# Reading an antibody interface with a Vibrio cystatin-domain protein

An antibody at this site faces a mixed chemical problem. Acidic, basic and nonpolar side chains lie close together across helix, loop and strand, so it must cover greasy patches while giving buried polar groups partners in place of water. The target is a cystatin domain-containing protein from Vibrio, and the binder is an antibody Fv.

Target sequence: MNVRMFWTLILSVSALPMATHALAVDKQMSKEMKKKMQAICAPEKGLAGGWQVSKVTPDAERSLSMVLHQMNALDKLKQINEVRTQVVAGTRYAIEFEFKDGEIWNAMIFHSARGDYMIERHAKKGPLCPKET

Starting Fv: VH: QVQLVQSGAEVKKPGSSVKVSCKASGYSFNSMAISWVRQAPGQGLEYLGIIFTLLSTTNYNEKFKGRVTITADKSTSTAYMELSSLRSEDTAVYYCAREISHGPSPSYAMDVWGQGTMVTVSS VL: DVVMTQSPLSLPVTLGQPASISCRSSQSLLYNDRYSALYWFQQRPGQSPRRLIYEGSNRDSGVPDRFSGSGSGTDFTLKISRVEAEDVGVYYCMQDLQSEYTFGQGTKLEIK

This is the structural model for those sequences.
């Protein structure tokens, strides 16, 4: 009667090394992602070369156009809600944008000092950073 | 050389609308933003809003939100600012100014200005 | 909102003498720990504004070297080392840290 539950528990225990390894890799990736997002969204004050809230600029718009072109969504854009930048050997952009249907998305783009645009993280749904209420 | 050339002076009645044009030349229109600023007689400068010409995204001074509409026509390299429900206090010179960005450098706001367009609102 | 406050609002100066105009912002204009989101404009009588200084201290091309910008954070200064007759006009500071620009009230420079 409980053989299925016992086998499920044994399978869970037997799979723990593989699941624990997969969880450890996933947790390490999540930890690195959380650190990256914290650097963007809650940058340390006074840190040279850190992320900053910035205004929308023509270059930020062009950076976003690369993402929208790849999404085949150039004509769907309503507005850019937030731009964050980091100046390195070029400019890294983290952009929150809104489509005409009200959907909120974010993406990351690098504009190199040599003029290349590279999508660092493809667009995904949701706000870039937690909003103050 | 970069130029912003604005439309001519206008006299308007209260309650009407005005649309001022700003034609850009000497630089790629798609690589700029056009901002709008006004100056009432004897007064300081007041920002109205901006358009980023590549994707036509806009940002407005909240004081004027709902009355100001800024548009751009890429085919003619021209930006427009329309102000509706005009009042006598909207009497001012209206300026356009451009912004450009360089790669790793920060943006350069309002580096070139139009000649101004006098809009007079009188009964 | 970032408030920009200029001082003085009226500045009579003798030809050939230095002039100094102060601009204070209600919050820091430091951008990416290296740039100041602060600009200076000159408006001569009957003319459009002309940008003099960008990013706090950088002189635009064609602006005489008697003009200089300095300061950081919330306090900025425009200096004219030797005032000339052509310098008559109104001077504005402006911030562009946010997507909404804010001007100071203006400083009217006149020759005594």
């Amino acid at each position: 009667m409980n053989v299925r539950m016992f086998w499920t528990l044994i399978l869970s225990v037997s799979a723990l090394p593989m699941a624990t390894h997969a969880l450890a890799v996933d947790k390490q990736m999540s930890k690195e992602m959380k650190k990256k997002m914290q650097a963007i969204c809650a940058p340390e004050k006074g840190l040279a070369g850190g992320w900053q809230v910035s205004k929308v600029t023509p270059d930020a718009e062009r950076s976003l156009s690369m993402v929208l072109h790849q999404m085949n969504a150039l004509d769907k854009l309503k507005q850019i809600n937030e731009v964050r930048t980091q100046v390195v050997a070029g400019t890294r952009y983290a952009i929150e944008f809104e489509f005409k249907d009200g959907e909120i998305w974010n993406a990351m783009i690098f504009h190199s000092a040599r003029g290349d645009y590279m999508i660092e993280r493809h667009a995904k749904k949701g706000p870039l950073c937690p909003k103050e209420t | 050389q970069v130029q912003l050339v604005q439309s001519g002076a206008e006299v308007k009645k209260p309650g009407s609308s005005v649309k001022v044009s700003c034609k850009a030349s000497g630089y790629s229109f798609n690589s700029m933003a056009i901002s709008w600023v006004r100056q009432a007689p004897g007064q300081g400068l007041e920002y109205l809003g901006i358009i980023f010409t590549l994707l036509s995204t806009t940002n407005y001074n909240e004081k004027f939100k709902g009355r100001v509409t800024i548009t751009a026509d890429k085919s003619t390299s021209t930006a427009y600012m329309e102000l509706s429900s005009l009042r006598s206090e909207d009497t001012a010179v209206y300026y356009c100014a451009r912004e450009i960005s360089h790669g790793p450098s920060p943006s350069y706001a309002m580096d070139v200005w139009g000649q101004g367009t006098m809009v007079t609102v009188s009964s | 909102d970032v408030v920009m406050t200029q001082s003085p609002l009226s500045l009579p100066v003798t030809l050939g003498q230095p002039a100094s105009i102060s601009c204070r912002s209600s919050q820091s204009l430091l951008y990416n720990d290296r740039y100041s989101a602060l600009y200076w404009f000159q408006q001569r009588p009957g003319q459009s504004p002309r940008r003099l200084i960008y990013e706090g201290s950088n002189r635009d091309s064609g602006v005489p070297d008697r003009f200089s910008g300095s300061g950081s954070g919330t306090d900025f200064t425009l200096k004219i080392s030797r005032v000339e007759a052509e310098d008559v006009g109104v001077y504005y500071c402006m911030q562009d840290l946010q997507s909404e620009y804010t001007f100071g009230q203006g400083t009217k420079l006149e020759i005594k």

All structures and binding outcomes here are computed predictions, not measurements. Each variant is compared with the baseline, the best design so far. Antibody residues are marked VH or VL, and numbering runs sequentially along each chain.

## 1. VL S99T

VL S99T, in CDR-L3, is predicted to be strongly deleterious. The serine only grazes the target's Lys55 and Val56, and with threonine the complex has no reliable pose. Threonine adds a methyl group near the backbone, but such light contacts do not explain so large a loss. The starting design remains the baseline.

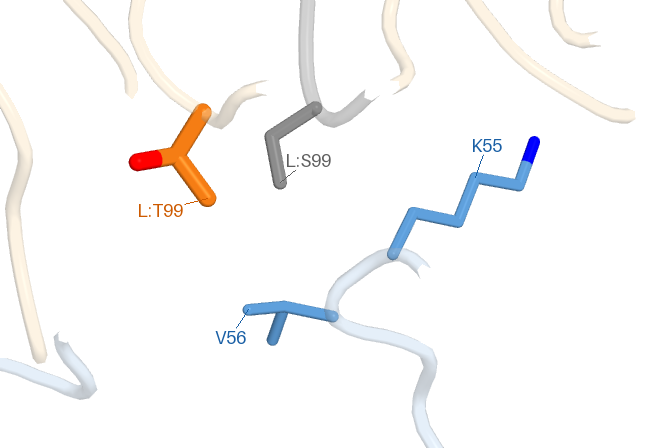
VL S99T beside target Lys55 and Val56, with the old side chain gray, the new one orange and target residues blue. Only one of the repeated predictions is pictured each time, with dashes for its possible hydrogen bonds; the text follows the consensus of the predictions, so the two can differ.

## 2. VH I100V

VH I100V, in CDR-H3, comes out ahead in the prediction and becomes the baseline. Both side chains only brush target Pro58. Nearby, however, VH Ser101 gains a hydrogen bond to the backbone of target Asp59, and the backbone of VH Pro104 gains one to target Thr91. The smaller residue may let the loop settle differently.

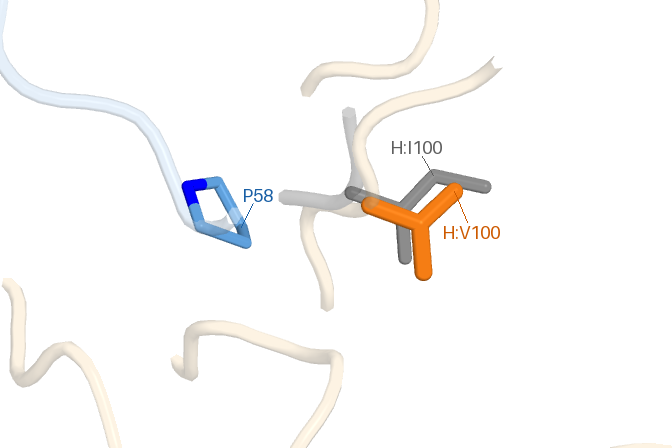
VH I100V next to target Pro58.

## 3. VH F52L

Predicted binding is sharply reduced by VH F52L, in CDR-H2, and the change is dropped. The phenylalanine rests against target Val56, Thr57, Pro58 and Glu61, where a loop runs into a helix. With leucine, the antibody cannot be placed with confidence, suggesting that hydrophobicity alone does not replace the broad, flat ring.

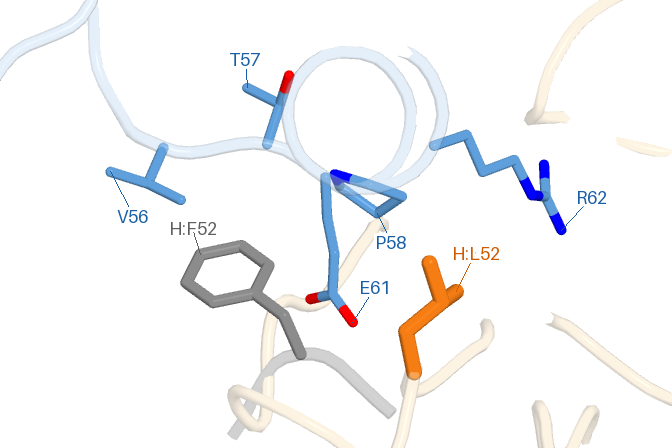
VH F52L with target Val56, Thr57, Pro58, Glu61 and Arg62.

## 4. VH F52H

VH F52H scores far below the baseline, so phenylalanine stays. No dependable pose emerges to show what becomes of its packing around target Pro58. Histidine is also flat and aromatic, but its smaller, more polar ring may cover this surface poorly.

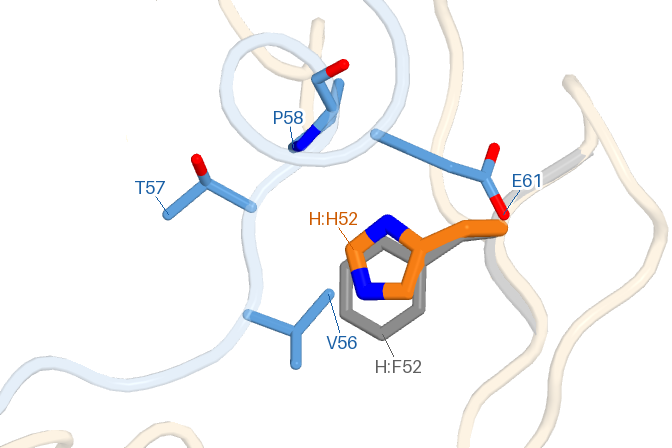
VH F52H laid onto the baseline's pose, with target Val56, Thr57, Pro58 and Glu61.

## 5. VH N30D

VH N30D, in CDR-H1, is expected to help and is carried forward. Asparagine and aspartate are similar in size, and each makes only glancing contact with Arg62 on the target's helix. No new bond appears. A plausible explanation is attraction between the added negative charge and the arginine, which can act without close contact.

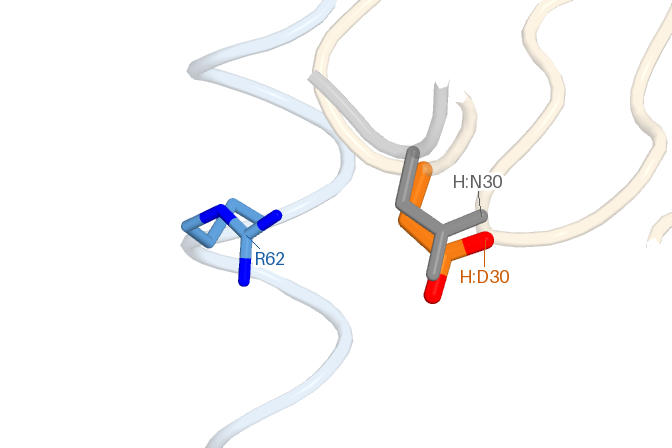
VH N30D near target Arg62.

## 6. VH S31D, VH V100I and VL S99T

Together, VH S31D, VH V100I and VL S99T improve predicted binding, and all three enter the baseline. In CDR-H1, the hydrogen bond from VH Ser31 to target Arg62 becomes a salt bridge from aspartate. The restored VH Ile100 still only skims target Pro58, as VL Thr99 does target Lys55 and Val56. Elsewhere, VL Asp33 gains a hydrogen bond to the backbone of target Ala48.

The salt bridge is an appealing explanation, but this variant cannot apportion credit. The other two changes each go in a direction disfavored earlier, so their costs may be outweighed here or may depend on the surrounding sequence.

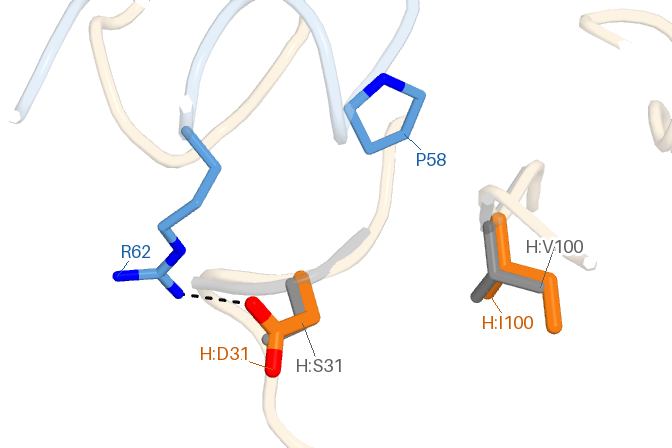
VH S31D and VH V100I with target Pro58 and Arg62.

## 7. VH F52S, VL Q98W and VL T99L

The combination of VH F52S, VL Q98W and VL T99L falls far behind in the prediction and is set aside. It yields no trustworthy pose. The replaced CDR-L3 residues had only marginal contacts around target Lys55, whereas VH Phe52 was well packed. Losing that ring is a likely cause, given the earlier replacements, though the bulkier VL residues may contribute.

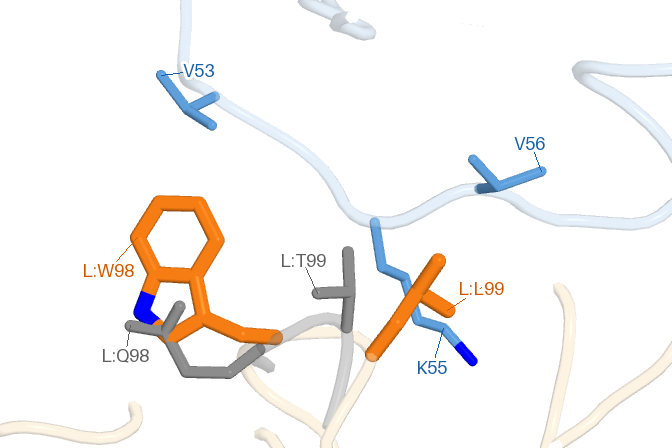
VL T99L and VL Q98W laid onto the baseline's pose, with target Val53, Lys55 and Val56.

## 8. VL N32R, VL D33S and VL Q98R

VL N32R, VL D33S and VL Q98R are jointly predicted to be deleterious, and none is kept. In CDR-L1, VL Arg32 retains the contacts with target Gln52 and Val87 and adds a hydrogen bond to target Thr85. However, VL Ser33 lacks the aspartate's bond to target Ala48. VL Arg98 finds no lasting partner, and VL Asp96 stops packing against target Lys55.

All three changes make the antibody more positive, which may be unwelcome near that lysine, but their effects cannot be separated.

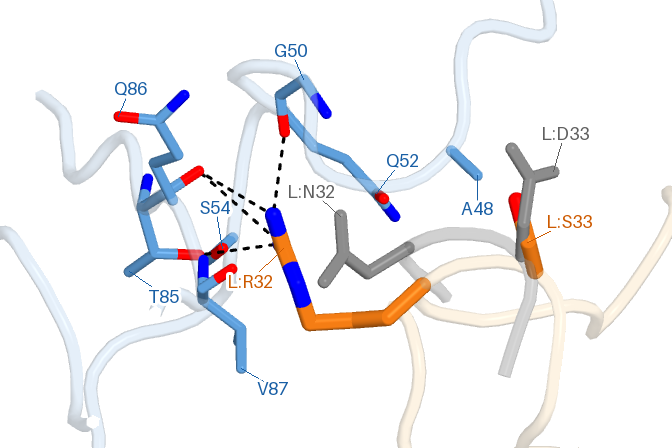
VL N32R and VL D33S with target residues including Ala48, Gln52, Thr85 and Val87.

## 9. VL T99K

VL T99K is expected to hurt, so threonine is retained. Its faint contact with target Lys55 and Val56 disappears, perhaps because the two lysines repel. CDR-L1 contacts also shift: VL Tyr31 loses its packing on target Gln52 and its hydrogen bond to target Thr85, while VL Asp33 bonds to target Gln52 instead of Ala48.

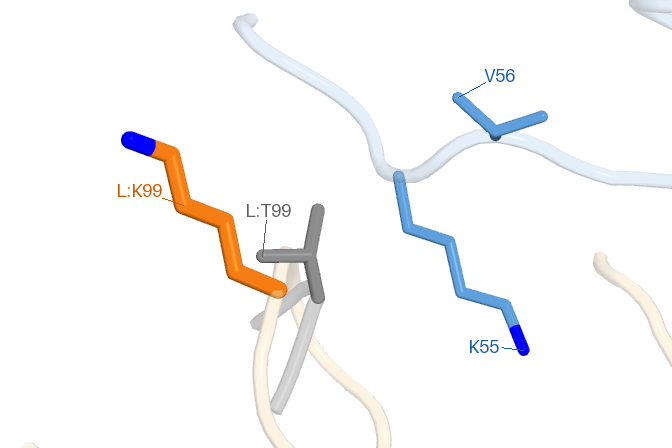
VL T99K near target Lys55 and Val56.

## 10. VH I100L

VH I100L scores below the baseline and is discarded. Leucine gives up isoleucine's slight contact with target Pro58, and the bond from VL Asp33 to target Ala48 is lost. Isoleucine and valine both branch next to the backbone, while leucine branches farther out, so this position may matter mainly for shaping CDR-H3.

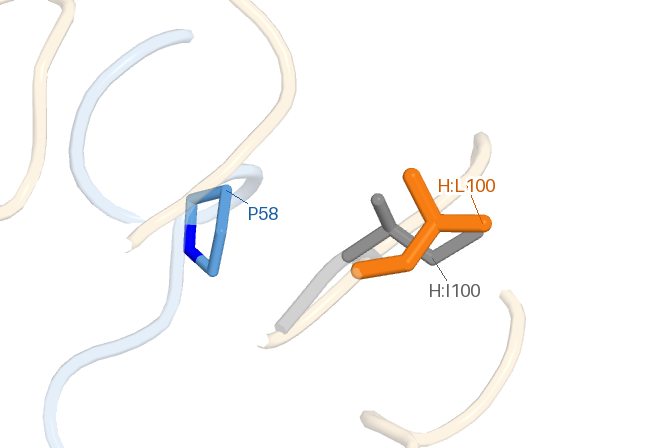
VH I100L beside target Pro58.

## 11. VH S56H, VH S101T and VH P104N

With VH S56H, VH S101T and VH P104N, predicted binding is reduced, and the baseline stands. In CDR-H2, VH His56 stays at the fringe of target Glu61. In CDR-H3, VH Thr101 keeps the bond to target Asp59 and adds packing on target Pro58. VH Asn104 trades proline's contact with target Val87 for packing on target Gly90 and a hydrogen bond to target Thr91.

Meanwhile, CDR-L1 loses contacts with target Gln52, Thr85 and Ala48. Those losses, or a looser loop without proline, could outweigh the local gains, but no single change can be blamed.

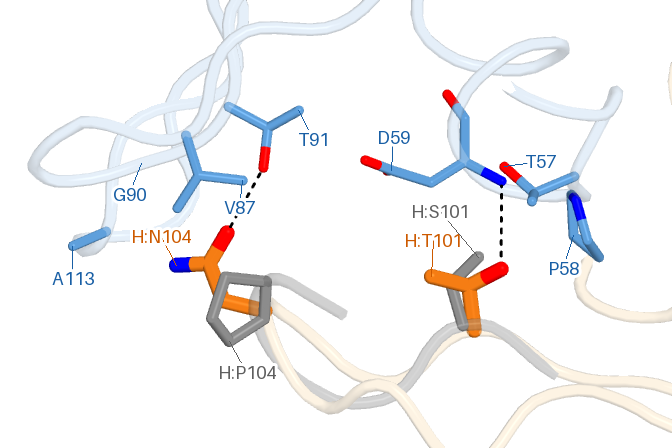
VH P104N and VH S101T with target residues including Pro58, Asp59, Val87, Gly90 and Thr91.

## 12. VH D31M

VH D31M comes out behind in the prediction, and aspartate stays. The salt bridge to target Arg62 gives way to loose contact with target Pro58 and Arg62. VH Thr57 and VH Pro104 gain contacts, while VL Asp33 loses its bond to target Ala48. This single change supports the inference that the charge pair is useful, since neutral methionine cannot reproduce it.

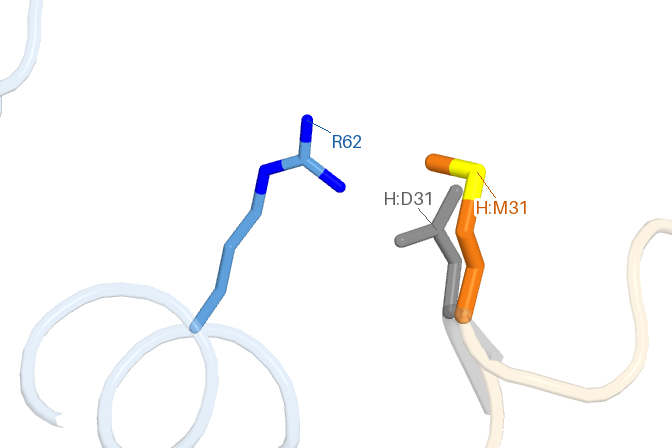
VH D31M next to target Arg62.

## 13. VH F52N

VH F52N is predicted to be deleterious and is not adopted. Asparagine still lies against target Val56, Thr57 and Glu61, and adds a hydrogen bond to the Val56 backbone. Neither it nor VH Glu99 now packs against target Pro58, although VH Ala33 does, and VL Tyr31 loses its bond to target Thr85. The new hydrogen bond may help preserve a defined pose without making up for the ring.

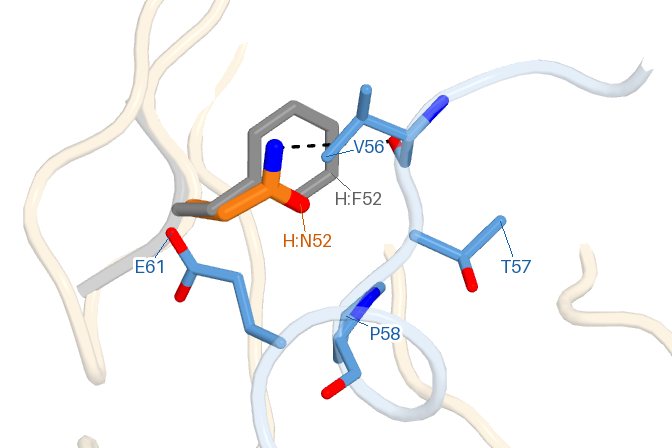
VH F52N with target Val56, Thr57, Pro58 and Glu61.

## 14. VH L55R

VH L55R, in CDR-H2, scores below the baseline, which keeps leucine. That side chain nestles among target Glu61, Leu64, Leu68 and Leu77. Arginine preserves the backbone hydrogen bond to target Glu61 but exchanges target Leu64 for Ser65 and Leu74. Elsewhere, VH gains backbone hydrogen bonds and VL Asp33 loses its bond to target Ala48. Placing a charge among leucines probably costs more than the added contacts repay.

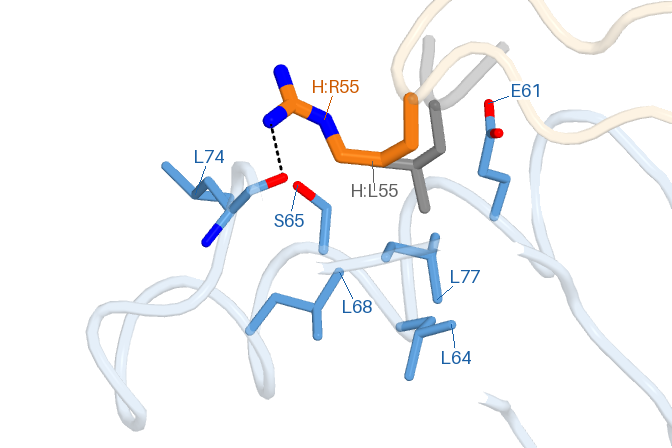
VH L55R among target Glu61, Leu64, Ser65, Leu68, Leu74 and Leu77.

## 15. VH L55F

VH L55F is expected to hurt greatly and is left out. The ring reaches target Glu61, Ser65, Leu68 and Leu77, but the backbone hydrogen bonds from VH positions 54, 55 and 57 to target Glu61 vanish. VH Thr57 also loses contact with target Ile80. The rigid ring seems to displace the loop, and new CDR-L1 bonds to target Ser54 and Thr85 do not compensate.

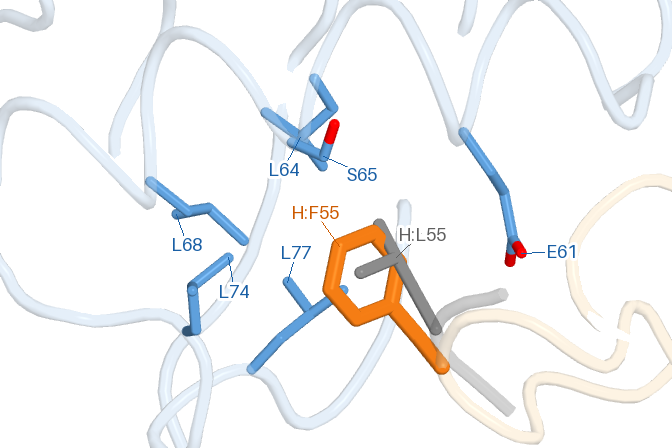
VH L55F among target Glu61, Leu64, Ser65, Leu68, Leu74 and Leu77.

## What this target asks of a binder

The best design is variant 6, which differs from the start by VH N30D, VH S31D and VL S99T. Its predicted binding is greatly improved over the start, and its interface is modelled with confidence.

Final Fv: VH: QVQLVQSGAEVKKPGSSVKVSCKASGYSFDDMAISWVRQAPGQGLEYLGIIFTLLSTTNYNEKFKGRVTITADKSTSTAYMELSSLRSEDTAVYYCAREISHGPSPSYAMDVWGQGTMVTVSS VL: DVVMTQSPLSLPVTLGQPASISCRSSQSLLYNDRYSALYWFQQRPGQSPRRLIYEGSNRDSGVPDRFSGSGSGTDFTLKISRVEAEDVGVYYCMQDLQTEYTFGQGTKLEIK

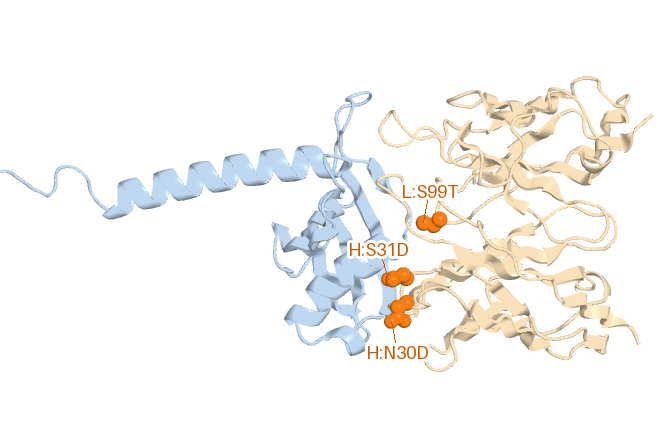
The whole final complex, with the target pale blue, the antibody pale orange and side chains that differ from the start as orange spheres.

The predictions favor a closely fitted CDR-H2, with phenylalanine at VH 52 against target Val56 to Pro58, leucine at VH 55 among the target's leucines, and a backbone that hydrogen bonds to target Glu61. They also favor acidic side chains at VH 30 and 31, near target Arg62, and valine or isoleucine over leucine at VH 100.

In the modelled interface, VH Glu99 and VL Asp96 pair with target Lys55, assisted by VL Tyr101, while VL Tyr31 lies across the target's strands. These positions were not varied, so their value is inferred from contacts alone.

The predictions argue against replacing VH Phe52, putting a charge or a ring at VH 55, or adding positive charge to CDR-L3 near target Lys55. Even VL Thr99 calls for caution, since it fared badly when introduced alone. Throughout, they favor judging a new contact alongside whatever is lost elsewhere.